# Fitting a minibinder to a greasy, acidic site on dihydrofolate reductase

This site on dihydrofolate reductase from a Flavobacteriales bacterium sets leucine, valine and proline beside a loop crowded with acids. A binder has to cover the nonpolar patches while finding partners, or water, for the charges next door. All structures and outcomes here are computed, and none comes from an experiment.

The target: MIGGRKVGVFAAMSLDGHLAEPNDGLDFLASVQREDEDYGYMAFASRVVGYVVGRRTFDVVTELCGGQFPHAGKWPIYVVTSTASDRSDMDGVTFGSLENLASWLEANTPETQGDGIIWCDGGGQLISALSDQIDEWTLSVVPTLLGAGIPLFREGRPSVRLLAVGAASYDSGLIQLRYTLAP

The starting 70-residue minibinder: GRERELPQMKPALRSAIKKYGLTIDELKDFFENPDPDNPQYKKLRKVANVFISRFGLTRKEFLEIVEELR

In silico complex, binder last:
């Protein structure tokens, strides 16, 4: 929990733990694309009441999208950066420190009632920094050993105990793992 | 529907198409007639894979959004 809100990770990774190729590419995920299968994305997205992302991930996406961020206007967005004082906020997007995340969530997102959740959308540095405060993990494991890439999990964090909630196997070879934070 | 879920998706995709000098027809044809020798192939692959994977789209949903940009 952060700021009294449930926090969730919903992410894809290679079997060897990478969230992206070395050039921030996502081509390794193409083998699991399907006409009519979203791997539970819409069910998860319907629960989201706020969105938190690291600065590097935000910049990669906005660079691709010509300065646009596709989730803007749908959810309150907080971009975690150590240099927040050097940025102006955008419509629906706040730049702030990791220290101010809890107070920002309290002020800018509804209290999580029922299944409502804050989506922590990485990258790996942010997920690792918040790892003991993430309540729900949905990890989609793609059947690829990527060999090199951007790790989802960073070293140097204390171990975190999780409780397995479920696993799903898909015809694409994708295996989705679900965990909650252990009591 | 996706239209209530991602209000910035069409503007963002339109901006990406413009940034990389792509066309709507090229992006649709990328899945039907992939051609690795096309000079635009790497750009088409990048835009398609990032939008589909990053934003949790099915391939069908992505192609519907692309068609709606016409």
């Amino acid at each position: 929990m952060i700021g009294g809100r449930k926090v969730g990770v919903f992410a894809a990774m290679s079997l060897d733990g990478h969230l992206a190729e070395p050039n921030d590419g996502l081509d390794f995920l193409a083998s699991v694309q399907r006409e009519d299968e979203d791997y539970g994305y819409m069910a998860f997205a319907s629960r989201v009441v706020g969105y938190v992302v690291g600065r590097r991930t935000f910049d990669v996406v906005t660079e691709l999208c010509g300065g646009q961020f596709p989730h803007a206007g749908k959810w309150p967005i907080y971009v975690v950066t150590s240099t927040a004082s050097d940025r102006s906020d955008m419509d629906g997007v706040t730049f702030g420190s990791l220290e101010n995340l809890a107070s920002w969530l309290e002020a800018n997102t509804p209290e999580t009632q029922g299944d409502g959740i804050i989506w922590c959308d990485g990258g790996g540095q942010l997920i690792s920094a918040l790892s003991d405060q993430i309540d729900e993990w949905t990890l989609s494991v793609v059947p690829t050993l990527l060999g090199a890439g951007i790790p989802l999990f960073r070293e140097g964090r204390p171990s975190v105990r999780l409780l397995a909630v479920g696993a799903a196997s898909y015809d694409s070879g994708l295996i989705q793992l679900r965990y909650t934070l252990a009591p | 529907g996706r239209e209530r879920e991602l209000p910035q998706m069409k503007p963002a995709l339109r901006s990406a198409i413009k940034k990389y000098g792509l066309t709507i027809d090229e992006l649709k044809d990328f899945f039907e007639n992939p051609d690795p020798d096309n000079p635009q192939y790497k750009k088409l692959r990048k835009v398609a894979n990032v939008f589909i994977s990053r934003f949790g789209l099915t391939r069908k949903e992505f192609l519907e959004i692309v068609e709606e940009l016409r």

The binder's first and third helices lie against the target's Val61 to Lys74 stretch. The third also reaches target Asp27, and the start of the fourth meets the acidic loop around target Glu35. Each candidate is compared with the baseline, the best design so far.

## R2M/Q8F

R2M/Q8F is predicted to weaken binding sharply. Near the binder's N-terminus, Arg2 rests against target Met42, while its replacement finds no lasting partner. In helix 1, Phe8 trades the glutamine's contacts with target Pro70 and Ala72 for Gly73 and Lys74. Either change could be responsible.

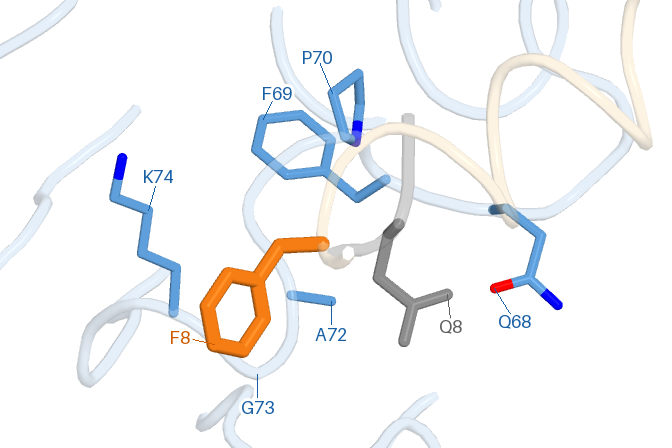
Q8F near target Pro70, Ala72, Gly73 and Lys74, with the old side chain gray, the new one orange and target residues blue. Each close-up shows one of several predicted models, with close polar atoms joined by dashes; the description keeps to bonds found in a majority of the models.

## N49K/F55P

With N49K/F55P installed, the model predicts a far inferior binder, with no reliable bound arrangement. In the baseline's helix 3, Asn49 hydrogen-bonds to target Asp27 and Gln33, and Phe55 lies against target Pro70 and His71. Proline removes an aromatic ring and may distort the helix, though the lysine could also contribute.

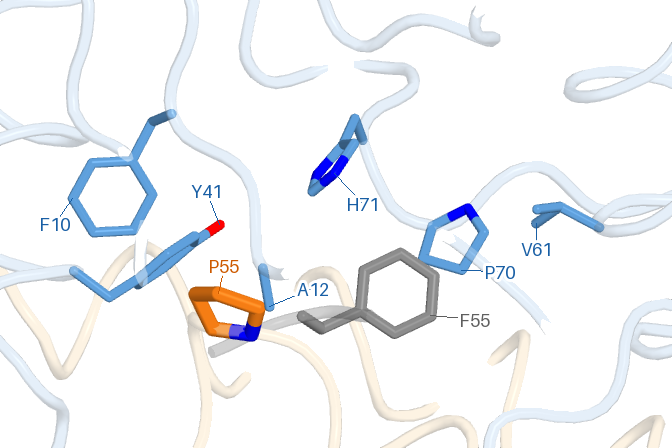
F55P laid onto the baseline pose, near target Tyr41, Val61, Pro70 and His71.

## A12G

With A12G, predicted binding weakens. The binder's Ala12, in helix 1, nestles against target Cys65 and Pro70, whereas glycine only grazes Cys65. Removing the methyl group probably leaves a gap and makes the helix floppier.

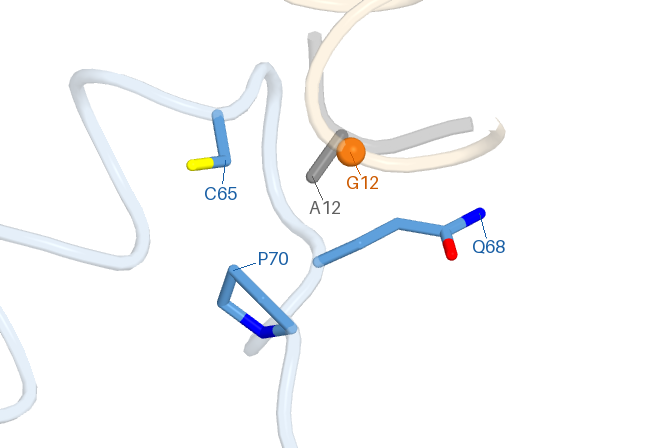
A12G beside target Cys65, Gln68 and Pro70.

## K60R

K60R has essentially no effect on predicted binding. This helix 4 position keeps its main-chain hydrogen bond to target Glu35, and arginine adds packing there and a salt bridge to target Asp36. Water may compete for that charge pair. The baseline keeps lysine.

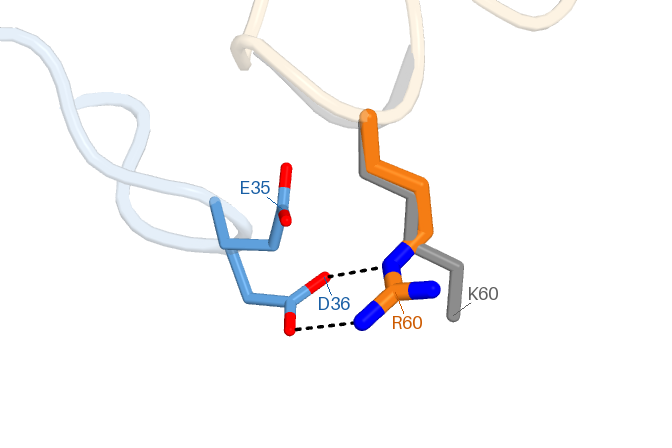
K60R beside target Glu35 and Asp36.

## F55W

With F55W installed, the binder is expected to be far inferior. Tryptophan still meets target Pro70 and His71, but binder Ala12 loses contact with target Cys65. The larger ring may nudge the neighboring helix out of place.

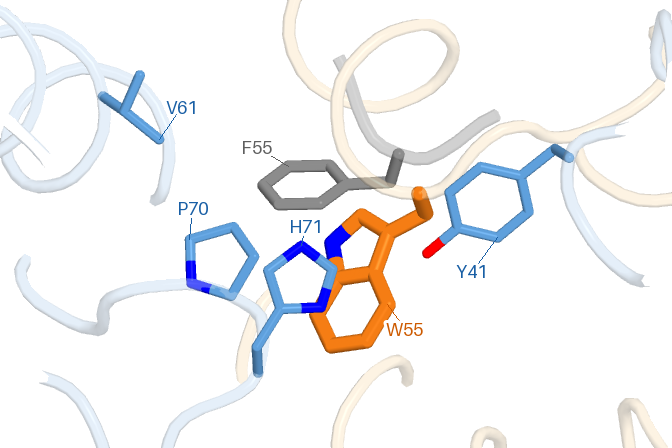
F55W among target Tyr41, Val61, Pro70 and His71.

## Y20I

With Y20I, computed binding weakens. Tyr20, in the binder's first helix, covers target Leu64, which the shorter isoleucine seems unable to reach consistently. Binder Val47 picks up Leu64, but this and other new contacts apparently fail to compensate.

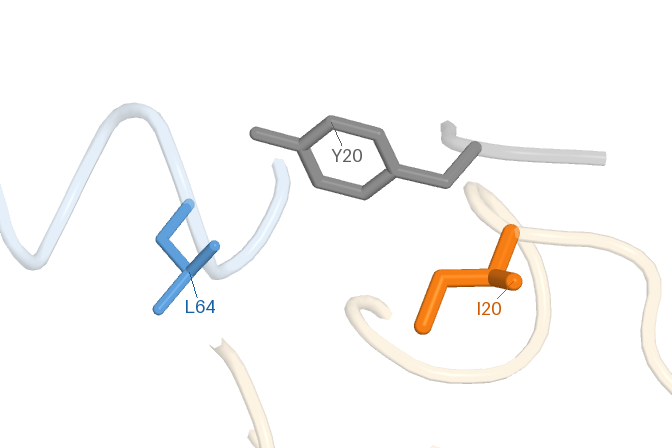
Y20I next to target Leu64.

## A16E/R45Q

A16E/R45Q greatly weakens predicted binding, leaving the binder's placement uncertain. In helix 1, glutamate puts a charge where alanine skims the nonpolar target Leu64. In helix 3, glutamine removes the charge that binder Arg45 pairs with target Asp27. Both are plausible liabilities.

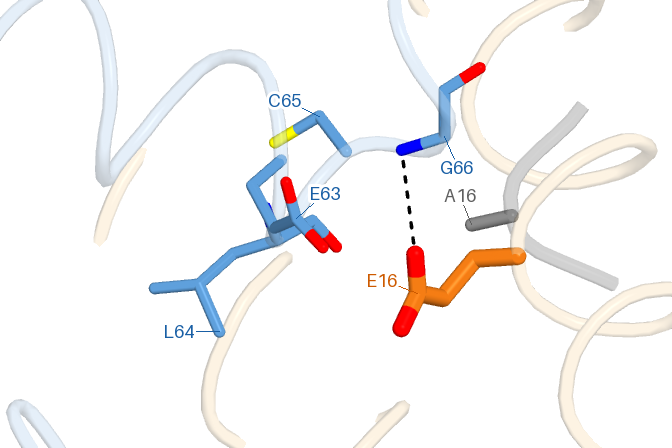
A16E near target Glu63, Leu64, Cys65 and Gly66.

## P11D/A12I

With P11D/A12I installed, the model predicts a superior binder, which becomes the baseline. Binder Asp11, like the proline before it, only brushes target Gln68. Ile12 keeps the contacts with target Cys65 and Pro70 and extends to Gln68, while binder Glu5 and Gln8 gain hydrogen bonds along the same target loop. Fuller packing may help, as may removing a proline from helix 1; the two cannot be separated here.

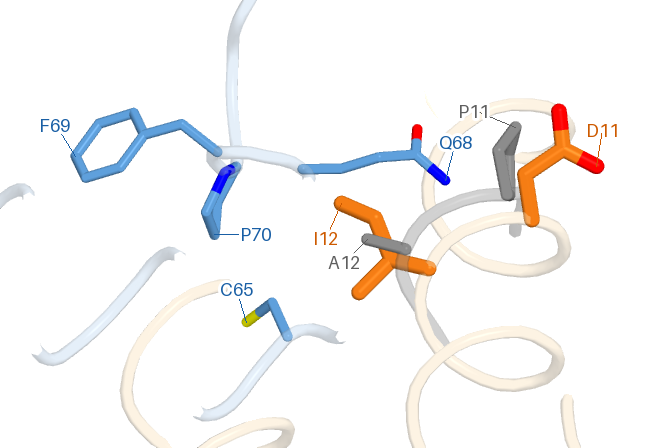
P11D/A12I against target Cys65, Gln68, Phe69 and Pro70.

## R54M

With R54M, predicted binding improves, and methionine joins the baseline. The binder's Arg54, in helix 3, touches target Val61 and forms a salt bridge with Asp121. Methionine gives up that bridge but packs against target Val61, Phe69 and Pro70, keeping a backbone hydrogen bond to His71 and adding one to Tyr41. A flexible, nonpolar chain likely suits this pocket better than a charge that must shed water to enter.

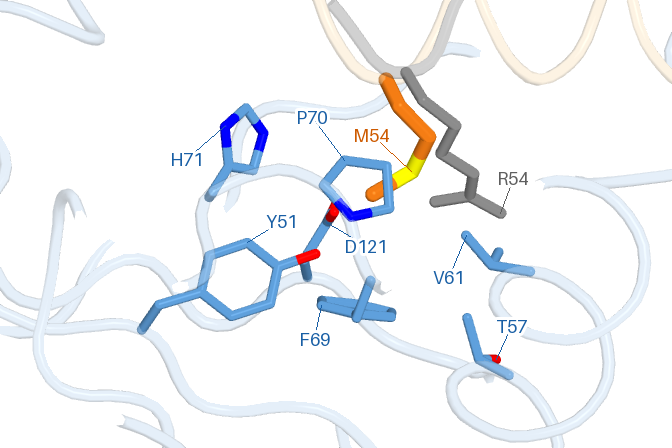
R54M among target Val61, Phe69, Pro70, His71 and Asp121.

## R59K

R59K leaves predicted binding about the same and is not kept. Both residues, in binder helix 4, lie against target Gln33 and Arg34, and lysine also touches Glu35. The hydrogen bond to Arg34 joins two backbones, which may explain why the swap matters little.

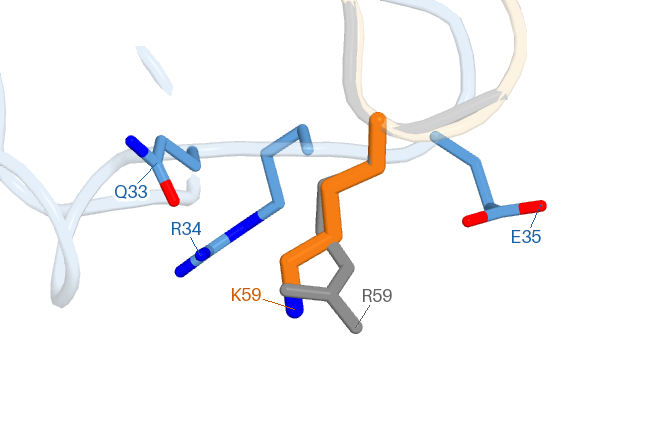
R59K alongside target Gln33, Arg34 and Glu35.

## F55H/K60Y

With F55H/K60Y installed, the binder is predicted to be roughly equivalent, so the baseline stands. Binder His55 stays on target Pro70 but loses His71. Binder Tyr60 touches target Glu35 without the former main-chain hydrogen bond. Histidine's compact, flat ring may stand in for phenylalanine, although the two substitutions could offset each other.

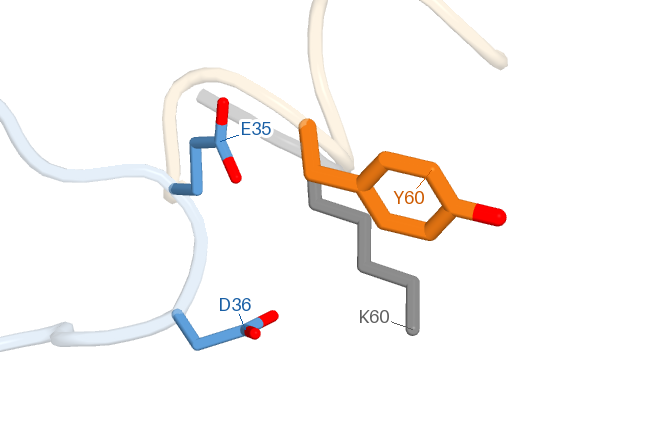
K60Y beside target Glu35 and Asp36.

## F55M/G56L

With F55M/G56L, predicted binding weakens drastically, and no dependable model of the complex emerges. Methionine removes the binder's ring from target Pro70 and His71. Leucine adds bulk to the loop after helix 3, where glycine just skirts target Asp38 and Tyr41, and may hinder the turn. Either could upset the fit.

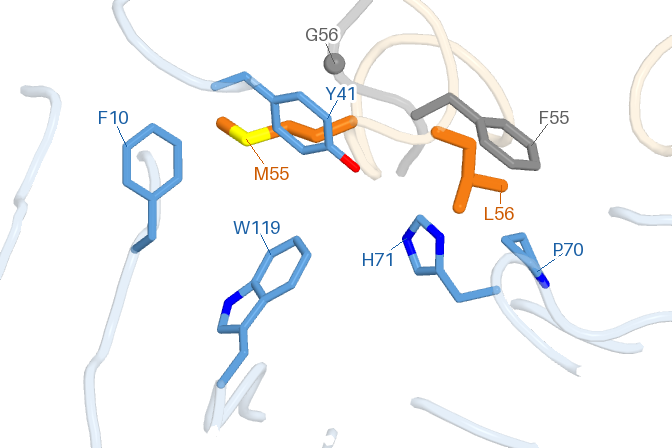
F55M/G56L laid onto the baseline pose, near target Tyr41, Pro70, His71 and Trp119.

## E5K/S15D

E5K/S15D, both in helix 1, is expected to weaken binding severely. Binder Glu5 hydrogen-bonds to target His71 and forms a salt bridge with Lys74; lysine loses both and brings like charges together. Binder Asp15 gains a hydrogen bond to target Gln68, but binder Gln8 loses its bonds to the backbone of target Phe69 and His71. Charge reversal is a likely, though unisolated, cause.

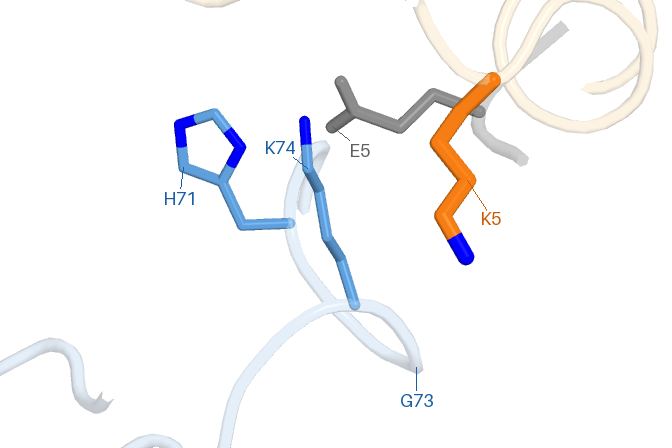
E5K near target His71, Gly73 and Lys74.

## F55Q

With F55Q installed, the model predicts a far inferior binder. Glutamine makes only glancing contact with target Tyr41, Pro70 and His71, and binder Glu5 and Gln8 lose hydrogen bonds nearby. Alongside the tryptophan and histidine candidates, this suggests that position 55 needs a flat ring of modest size.

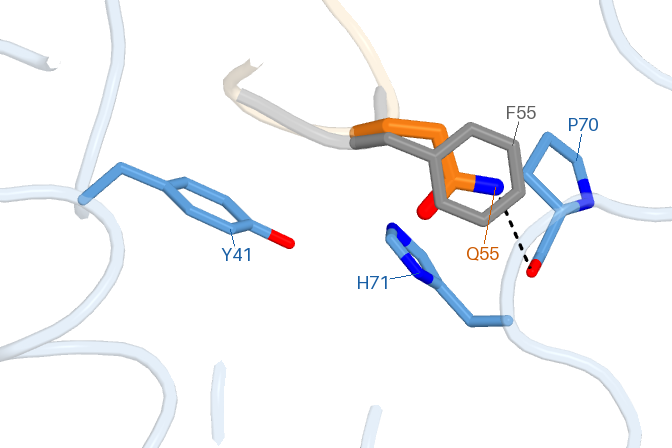
F55Q near target Tyr41, Pro70 and His71.

## K43M/S53K

With K43M/S53K, computed binding improves, and both helix 3 substitutions enter the baseline. Binder Met43 just reaches target Leu64, where lysine had no stable contact. Binder Lys53 lies across target Leu26 and Leu29, which serine hardly reached. Lysine's hydrocarbon stem can cover leucines while its charged tip stays wet, a plausible source of the gain, though Met43 may share the credit.

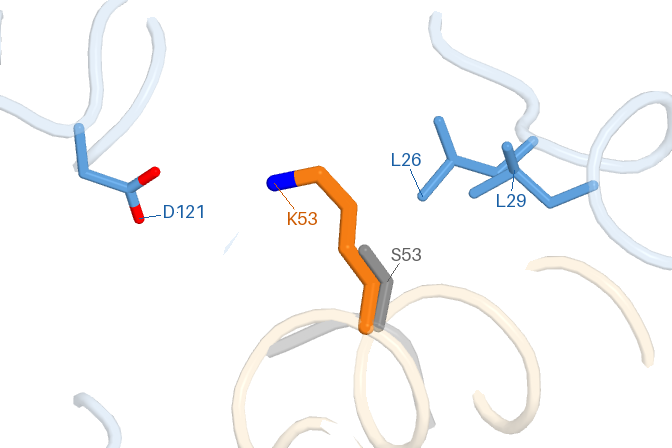
S53K with target Leu26, Leu29 and Asp121.

## I12P/K60Q

I12P/K60Q weakens predicted binding by a wide margin. Binder Pro12 keeps target Gln68 but loses Cys65 and Pro70, and proline may kink helix 1. Binder Gln60 loses the main-chain bond to target Glu35. Because the candidate carrying Tyr60 tolerates that same loss, proline is the stronger suspect.

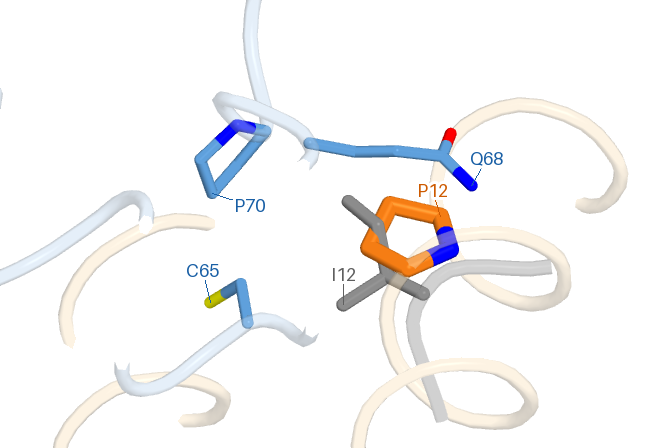
I12P beside target Cys65, Gln68 and Pro70.

## Q8R/K46R

With Q8R/K46R installed, the binder is modelled as about equivalent, and neither substitution is kept. Binder Arg8 retains the hydrogen bond to target Phe69's backbone and adds one to Gln68, but drops those to His71 and Ala72. Binder Arg46, like lysine, bonds to target Asn23's backbone and touches Leu64. The contacts appear rearranged without net gain.

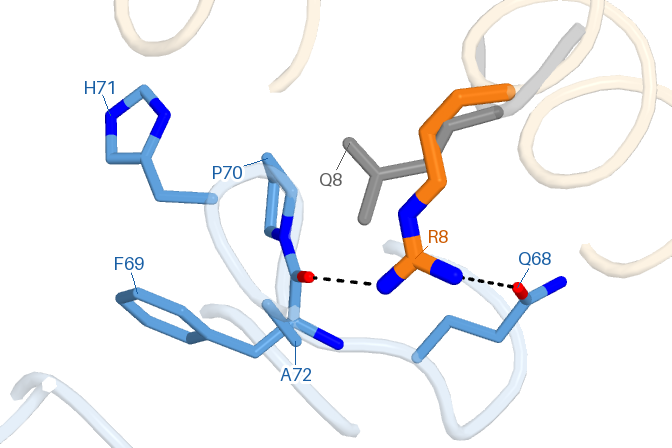
Q8R along target Gln68, Phe69, Pro70, His71 and Ala72.

## What this target wants from a binder

The best design carries P11D/A12I/K43M/S53K/R54M. It is predicted to bind far better than the starting design, and its interface is modelled with confidence.

Its sequence: GRERELPQMKDILRSAIKKYGLTIDELKDFFENPDPDNPQYKMLRKVANVFIKMFGLTRKEFLEIVEELR

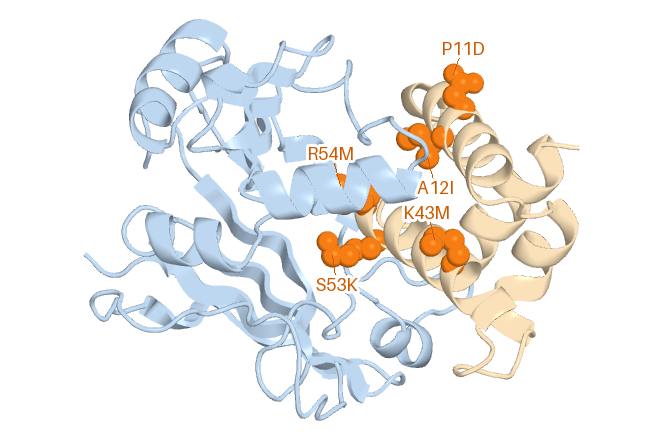
The final complex, with the target pale blue, the binder pale orange and side chains that differ from the start as orange spheres.

The predictions favor a closely fitted, nonpolar center. The clearest evidence supports methionine at binder position 54, against target Val61, Phe69 and Pro70, and phenylalanine at 55, against target Pro70 and His71. Histidine may serve at 55, while tryptophan and glutamine fare badly. Binder Tyr20 supplies the reach to cover target Leu64. Paired substitutions also support isoleucine at binder position 12, by target Cys65, and a long side chain at 53, over target Leu26 and Leu29.

Around that center, the best model keeps complementary polar groups: binder Glu5 with target Lys74, Arg45 and Asn49 with target Asp27, and Gln8 with the backbone of the target's Phe69 to Ala72 loop. Binder positions 59 and 60 contribute main-chain hydrogen bonds and accept either lysine or arginine.

The predictions discourage glycine at binder position 12 and, less certainly because these changes come in pairs, proline at 12 or 55, a positive charge at 5, an acid at 16 and bulk at 56. An extra salt bridge to the acidic loop brings no predicted gain; the modelled improvements all accompany better coverage of the target's nonpolar surface.